The target is a MarR-type helix-turn-helix protein from Sphingomonas, a member of a family best known for regulating bacterial transcription.

Target sequence: MTDEKRQAQDDRDRVIGVRNLIIEVFAANGNLIETGNRLTQPLGITSALWQVLGALGFAEEPLSVPQIARRMGLTRQSVQRNVDLLVERGLVTREPNPRHRRSALMSLTADGRKTLERVDNRHHPLSARIAAAIGDERVADALHVLRQLNAILEETSASADE

The starting design is a 66-residue minibinder: SMTEEEKQAERFKPILLKNARHFIAQNEGDKELLRAFVKGFRSWLSDEDLEEVFEEAVKEYEEAQQ

Predicted complex (target, then binder):
Amino acid sequence: MTDEKRQAQDDRDRVIGVRNLIIEVFAANGNLIETGNRLTQPLGITSALWQVLGALGFAEEPLSVPQIARRMGLTRQSVQRNVDLLVERGLVTREPNPRHRRSALMSLTADGRKTLERVDNRHHPLSARIAAAIGDERVADALHVLRQLNAILEETSASADE
Amino acid sequence: SMTEEEKQAERFKPILLKNARHFIAQNEGDKELLRAFVKGFRSWLSDEDLEEVFEEAVKEYEEAQQ
């Protein structure tokens, strides 16, 4: 095999590997949503509502709809609809955004935090099984890789918009 | 034998369908948004496969609404 053919093969193998990673991310997303819906059904919470509650709980600070959408990989329209439902149900509250007058900040109410805790408790046994099967080091490595992937994709999108 | 791209497409199609089912449900049956979502995968699947994903996700959503 010539050096040019070796380089072309290596490049193709790298592209195939990245594409397989992306396929697994979509597979995991579909499976997580399906599993989340099943676990939360007794509480009247969908995976979509849980994603919003979780984003607000993890951030430990108020977030706007665009910020929630970016963190969760959801459309702004979908997040707005779910936020409206959560506000109506008393789980999320709106606050004025002093830095952006047209974009409210969302935070969990006390009932929202209780609801998130109940949902998280239903997921906890599964999370524990995953952690035991994969191992803490590999989980941390996977998280790092996914964060790097997201950073690259966000940078590419910003450049294309110019 | 199948190329790696053909193997990836064959594997990806049911995965995309599962995600499309969630997408249309999360967006209250908005077919225009679903079509835009599915079109984002033109480099992964053929136009025929993308149309099948779109049609099947819509059909399942509409049946669940009855």

The site is almost entirely helical. Along the target's stretch from Ile16 to Asn37, nonpolar residues such as Ile22, Ile23, Phe26 and Ile33 lie among charged ones such as Arg19, Glu24 and Glu34. The site also takes in Ala48 and a mostly polar patch around Thr75, Ser78, Arg81 and Asn82. The binder meets it with two helices and the loop between them.

Nothing here was tested at the bench: every structure and every change in binding is a model's prediction. Each trial makes replacements in the best binder so far, the incumbent, and is compared with it.

Trial 1 is p.Arg11Tyr + p.His22Phe + p.Trp44Phe, and predicted binding is essentially unchanged. In the binder's first helix, Tyr11 still rests on target Ile23 but has a hydrogen bond to Glu24 where arginine had a salt bridge. Phe22 gives up histidine's hydrogen bond to the backbone of target Gly30 and lies against Gly30, Ile33 and Glu34. In the second helix, Phe44 covers the same target residues as tryptophan: Arg19, Ile22 and Ile23. The replacements could each be neutral or could offset one another. The starting design remains the incumbent.

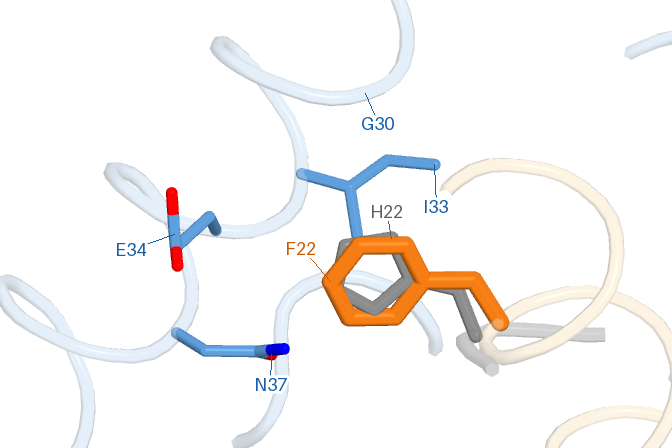
The p.His22Phe replacement beside target Gly30, Ile33 and Glu34, with the old side chain gray, the new one orange and target residues blue. Each close-up shows one of several predicted models, with close polar atoms joined by dashes; a bond that most other predictions lack is treated as absent in the text.

Trial 2, p.Arg11Gln + p.Phe12Leu + p.Lys18His, gives a predicted loss. Binder Gln11 has no salt bridge to target Glu24, and His18 has none to Glu34, though it keeps lysine's hydrogen bond to Asn31. Leu12 reaches target Phe26 but no longer Ile23. Binder Gln8 also loses several contacts, while new ones appear farther along the helix. Removing positive charges near acidic residues and shrinking a hydrophobic side chain could both be costly, and this trial cannot separate them.

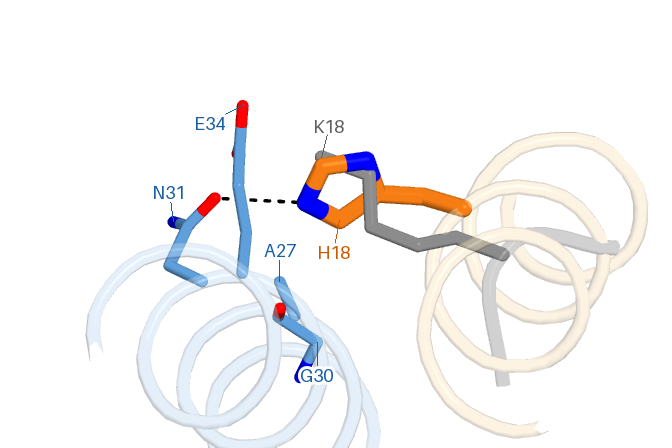
The p.Lys18His replacement with target Gly30, Asn31 and Glu34.

With p.His22Phe + p.Trp44Phe in trial 3, predicted binding is improved, and this becomes the incumbent. Binder Phe22 again trades a hydrogen bond for packing on target Gly30, Ile33 and Glu34. Glycine has no side chain, so it plausibly leaves a flat spot for a nonpolar ring. Phe44 retains tryptophan's partners with less bulk, and either replacement could be behind the gain. The only difference from trial 1 is that the binder keeps Arg11, which suggests that tyrosine there cancels the benefit, perhaps by giving up the salt bridge.

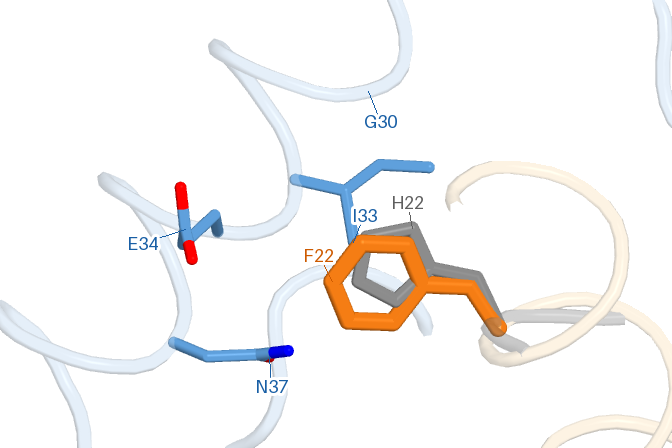
The p.His22Phe replacement with target Gly30, Ile33, Glu34 and Asn37.

In trial 4, p.Phe12Met + p.Asp30Asn + p.Phe44Leu, predicted affinity decreases. Binder Met12 still reaches target Ile23 and Phe26, and position 30, in the binder's loop, gives up only a glancing contact with Gln77. Leu44 no longer reaches target Ile22, and the backbone of neighboring Ser43 loses its hydrogen bond to Arg19. A new bond from binder Asn27 to target Thr75 evidently does not compensate. Position 44 shows the clearest damage, but the other replacements may contribute.

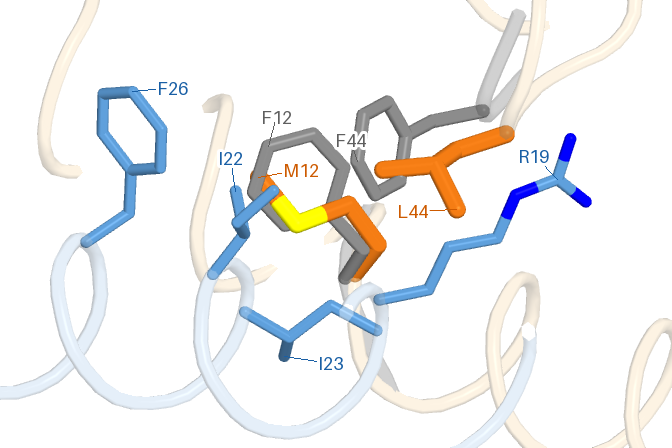
The p.Phe44Leu and p.Phe12Met replacements against target Arg19, Ile22, Ile23 and Phe26.

Trial 5 tries p.Phe12Lys + p.Ser43Val and yields a much poorer predicted binder. No reliable bound arrangement emerges, so only the old contacts can guide us. Binder Phe12 sits on target Ile23 and Phe26, a greasy surface where a lysine's charge would probably be unwelcome. Ser43 bonds to target Arg19 through its backbone, which valine also has, although a branched side chain could disturb the helix.

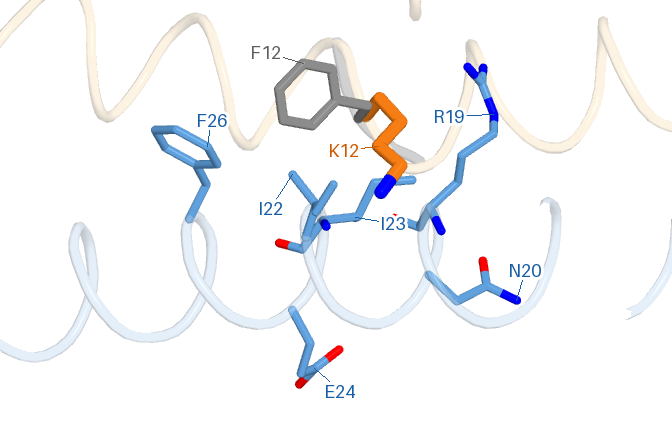
The p.Phe12Lys replacement, laid onto the earlier design's pose, near target Ile23 and Phe26.

Trial 6 tests p.Phe44Leu alone, and the predicted effect is negative. Where the binder's phenylalanine spans target Arg19, Ile22 and Ile23, leucine touches only Arg19. That arginine also loses its hydrogen bonds to binder Gln8 and the Ser43 backbone. Being hydrophobic is apparently not enough here: a broad ring may both cover the isoleucines and hold the arginine in place. This replacement could account for much of the loss in trial 4.

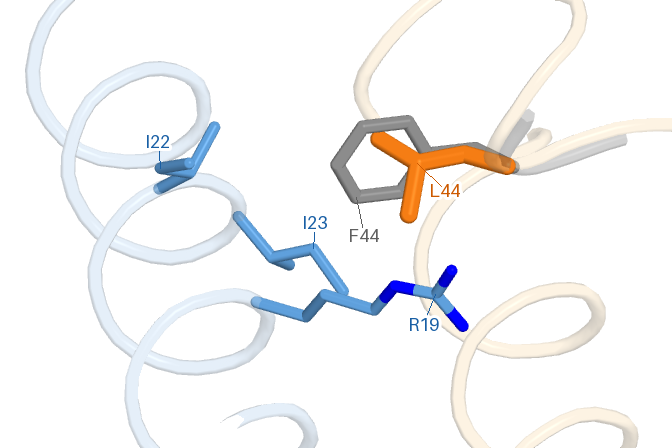
The p.Phe44Leu replacement with target Arg19, Ile22 and Ile23.

For p.Ile15Val in trial 7, predicted binding is about the same. Valine is one carbon shorter than isoleucine, yet it sits in the binder's first helix against the same target residues, Phe26 and Ala27. The extra carbon seems to add little. The incumbent stays, with Ile15.

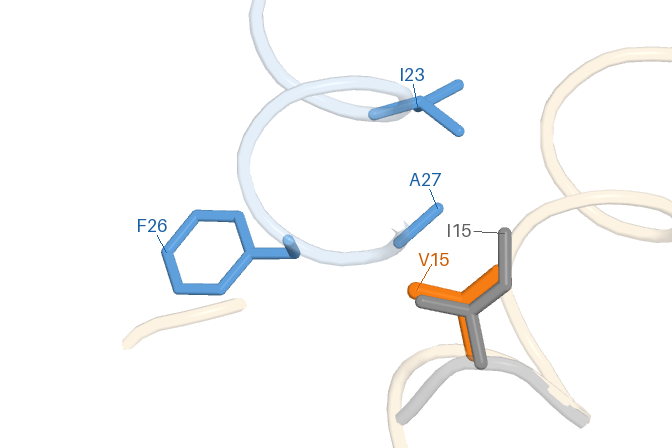
The p.Ile15Val replacement near target Phe26 and Ala27.

In trial 8, p.Glu28Tyr brings a predicted gain and is carried forward. The glutamate in the binder's loop lay against target Arg81 and formed a salt bridge with it. Tyrosine keeps the packing and adds a hydrogen bond to Asn82, while binder Asn19 now also presses on target Phe26. An exposed salt bridge competes with water and can be worth little. An aromatic ring alongside the arginine, with a hydroxyl able to reach a polar neighbor, may be the better match.

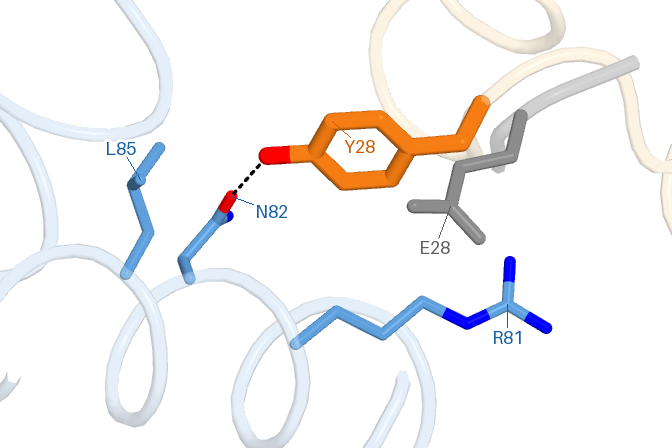
The p.Glu28Tyr replacement with target Arg81, Asn82 and Leu85.

Trial 9 combines p.Glu5Pro + p.Gln26Asp + p.Phe41Asn. Predicted affinity increases, and all three enter the incumbent. Near the binder's N terminus, Pro5 has no lasting target contact, where glutamate only grazed Ile16. Asp26, late in the first helix, stays against target Ala48 and adds a hydrogen bond from its own backbone to Ser78. Asn41 in the second helix still touches target Phe26, which now also meets binder Leu16 and Phe37. Removing a bulky ring may let those neighbors close in, but no single replacement can be credited.

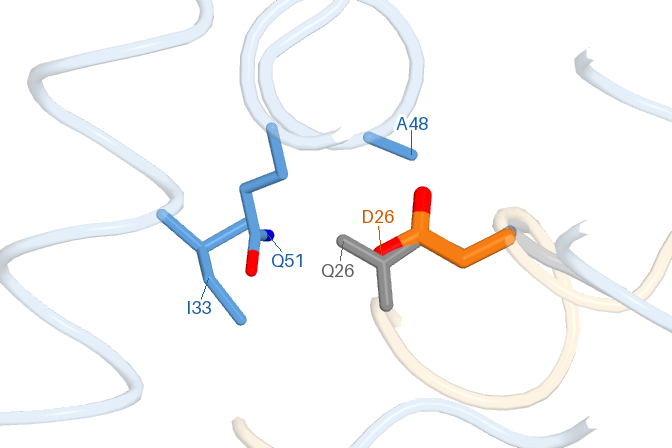
The p.Gln26Asp replacement with target Ile33, Ala48 and Gln51.

Trial 10, p.Arg11Tyr + p.Ile15Val + p.Phe44Leu, produces a large predicted loss. The model cannot place this binder with confidence. Its replacements remove the salt bridge to target Glu24, trim the side chain facing Phe26 and Ala27, and take away the ring over Ile22 and Ile23. Valine was tolerated alone and the other two already looked unfavorable, so several weakenings of one surface may be adding up.

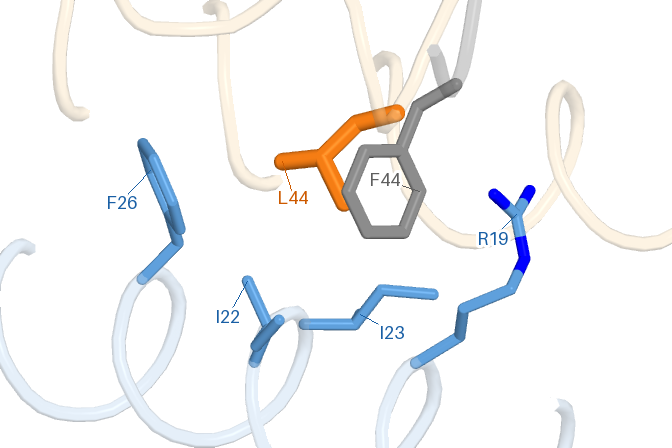
The p.Phe44Leu replacement, laid onto the earlier design's pose, with target Arg19, Ile22, Ile23 and Phe26.

With p.Arg11Tyr + p.Phe22Asn + p.Tyr28Gly in trial 11, predicted binding is sharply reduced. There is no dependable complex to inspect. Beyond losing the charge at binder position 11, the design swaps the ring on target Gly30 and Ile33 for a small amide. It also strips away the side chain that meets Arg81 and Asn82, and glycine may loosen the loop. With separate parts of the interface altered at once, the blame cannot be divided.

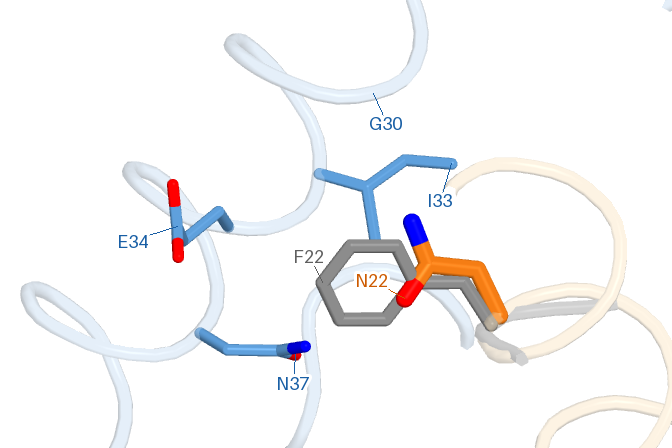
The p.Phe22Asn replacement, laid onto the earlier design's pose, near target Gly30, Ile33 and Glu34.

Trial 12 makes the single replacement p.Asn19Phe, and predicted affinity falls steeply. In the incumbent, binder Asn19 lies against target Phe26 and hydrogen bonds to that residue's backbone and to Asn29. The variant has no trustworthy docked position. Phenylalanine cannot make those bonds and is probably too large for a spot so close to the target's backbone. An aromatic neighbor does not necessarily call for an aromatic partner.

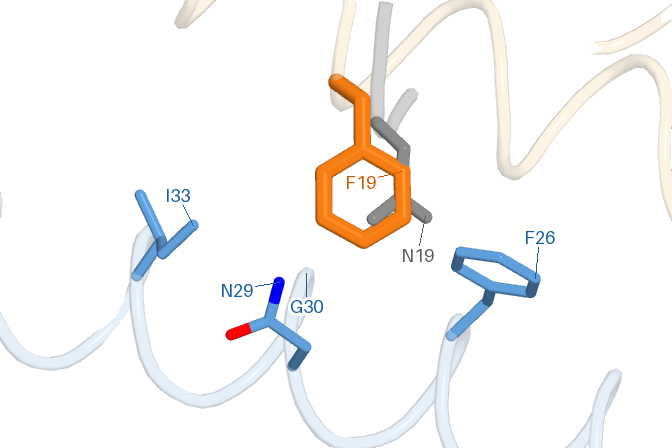
The p.Asn19Phe replacement with target Phe26, Asn29, Gly30 and Ile33.

For p.Phe12Gln in trial 13, the predicted effect is strongly negative. The binder's ring on target Ile23 and Phe26 gives way to a polar amide, and the complex can no longer be modelled confidently. This isolates position 12, which until now has changed only alongside others. Since glutamine is uncharged, the likely problem is the loss of nonpolar cover, a reading that also fits lysine in trial 5.

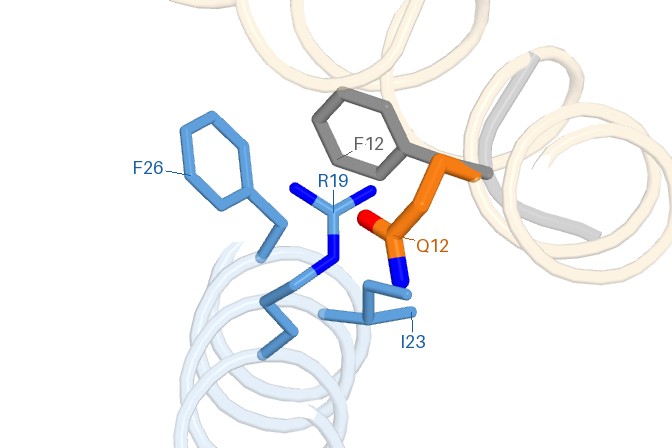
The p.Phe12Gln replacement, laid onto the earlier design's pose, with target Arg19, Ile23 and Phe26.

Trial 14 is p.Arg11Tyr + p.Tyr28Glu + p.Asn41Phe, a far poorer predicted binder. Tyr11 again has a hydrogen bond to target Glu24 in place of a salt bridge. Binder Glu28 recovers its salt bridge to Arg81 but lacks tyrosine's bond to Asn82. With Phe41 restored, binder Leu16 and Phe37 leave target Phe26, supporting the idea that this ring keeps them away. Binder Phe23 and Asp26 gain contacts in the target's polar patch, so the contacts only partly explain the size of the drop.

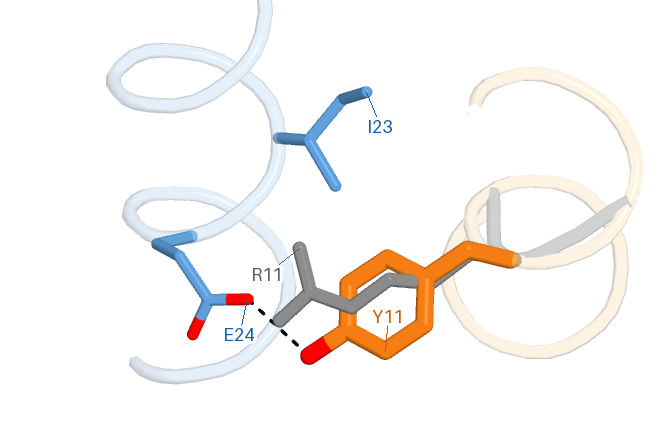
The p.Arg11Tyr replacement with target Ile23 and Glu24.

In trial 15, p.Asp26Asn + p.Tyr28Asn, the predicted loss is large. Binder Asn26 only brushes target Ala48 and Ser78, and the backbone hydrogen bond is gone. Asn28 still lies against target Arg81 but no longer bonds to Asn82. Both changes appear to slacken the binder's hold around its loop. Asparagine at 28 offers the arginine neither an opposite charge nor a ring, though its share of the loss is unknown.

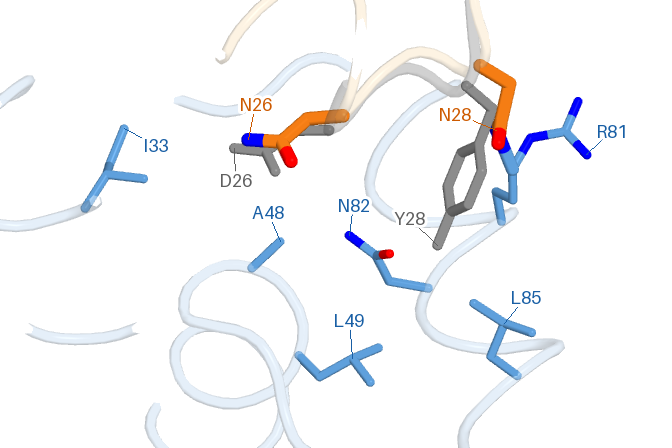
The p.Tyr28Asn and p.Asp26Asn replacements near target Ala48, Arg81 and Asn82.

Trial 16 introduces p.Asp26Pro, and predicted binding is reduced. The binder's aspartate packed against target Ala48 and made a backbone hydrogen bond to Ser78, whereas proline makes only faint contact with either. Proline restricts the backbone and may distort the end of the helix. Asparagine lost the same contacts, however, so the fit may also depend on something particular to aspartate.

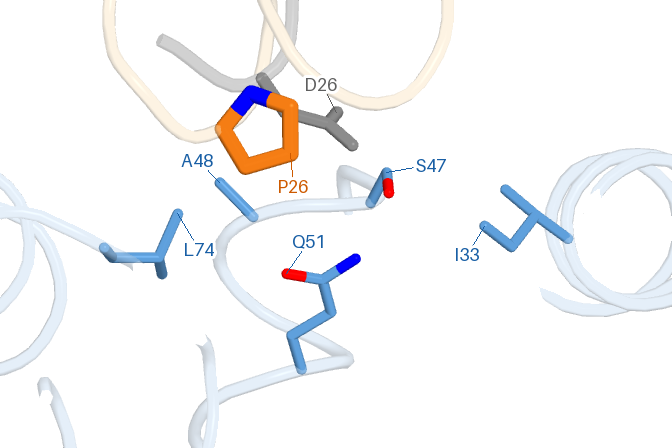
The p.Asp26Pro replacement with target Ile33, Ser47, Ala48 and Gln51.

Trial 17 pairs p.Phe12Ile + p.Phe44Tyr, and predicted affinity decreases greatly. Binder Ile12 keeps target Ile23 but loses Phe26. Tyr44 leaves Ile23 and only skims Arg19 and Ile22. Binder Glu4 also parts from target Ile16, and Gln8 loses its hydrogen bonds to Asn20 and the Ile16 backbone. Isoleucine may be too short to span its patch, and tyrosine's hydroxyl may sit badly in a place that accepted tryptophan, but neither is tested alone.

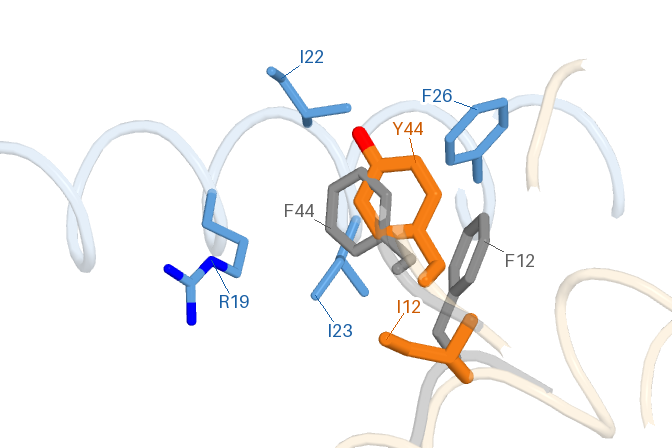
The p.Phe44Tyr and p.Phe12Ile replacements with target Arg19, Ile22, Ile23 and Phe26.

The best design overall is the incumbent from trial 9, which carries p.Glu5Pro + p.His22Phe + p.Gln26Asp + p.Glu28Tyr + p.Phe41Asn + p.Trp44Phe. It is a far better predicted binder than the starting design, and its interface is modelled with confidence.

Final sequence: SMTEPEKQAERFKPILLKNARFFIADNYGDKELLRAFVKGNRSFLSDEDLEEVFEEAVKEYEEAQQ

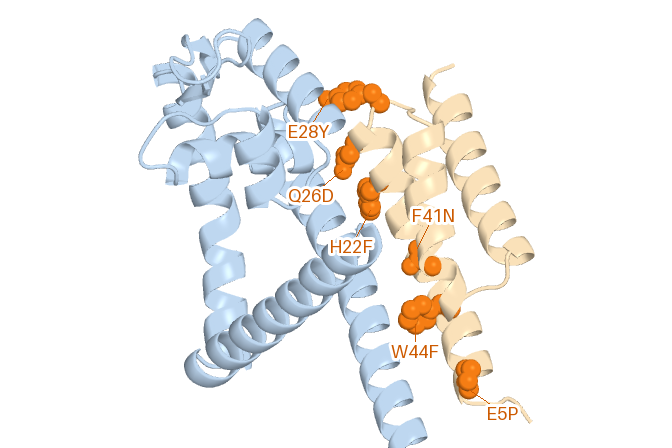
The whole final complex, with the target pale blue, the binder pale orange and the side chains that differ from the start as orange spheres.

The predictions favor a binder that covers the target's Ile22, Ile23 and Phe26 with well-fitted nonpolar side chains. Phenylalanine does best among the residues tried at binder positions 12 and 44, and isoleucine or valine serves at 15. Binder Phe22 over target Gly30 and Ile33, Asn41 beside Phe26, and Asp26 by Ala48 and Ser78 are also favored, though each arrived with other replacements.

Around that core, the predictions favor specific polar partners: a small hydrogen-bonding asparagine at binder position 19, arginine at 11 facing target Glu24, and tyrosine at 28 for Arg81 and Asn82. Binder Gln8 and Lys18 keep their polar contacts in the best design, but neither is tested alone. The choices to avoid, on these predictions, are a polar side chain at 12, leucine at 44, a bulky ring at 19, proline at 26 and, with less certainty, the loss of the positive charge at 11.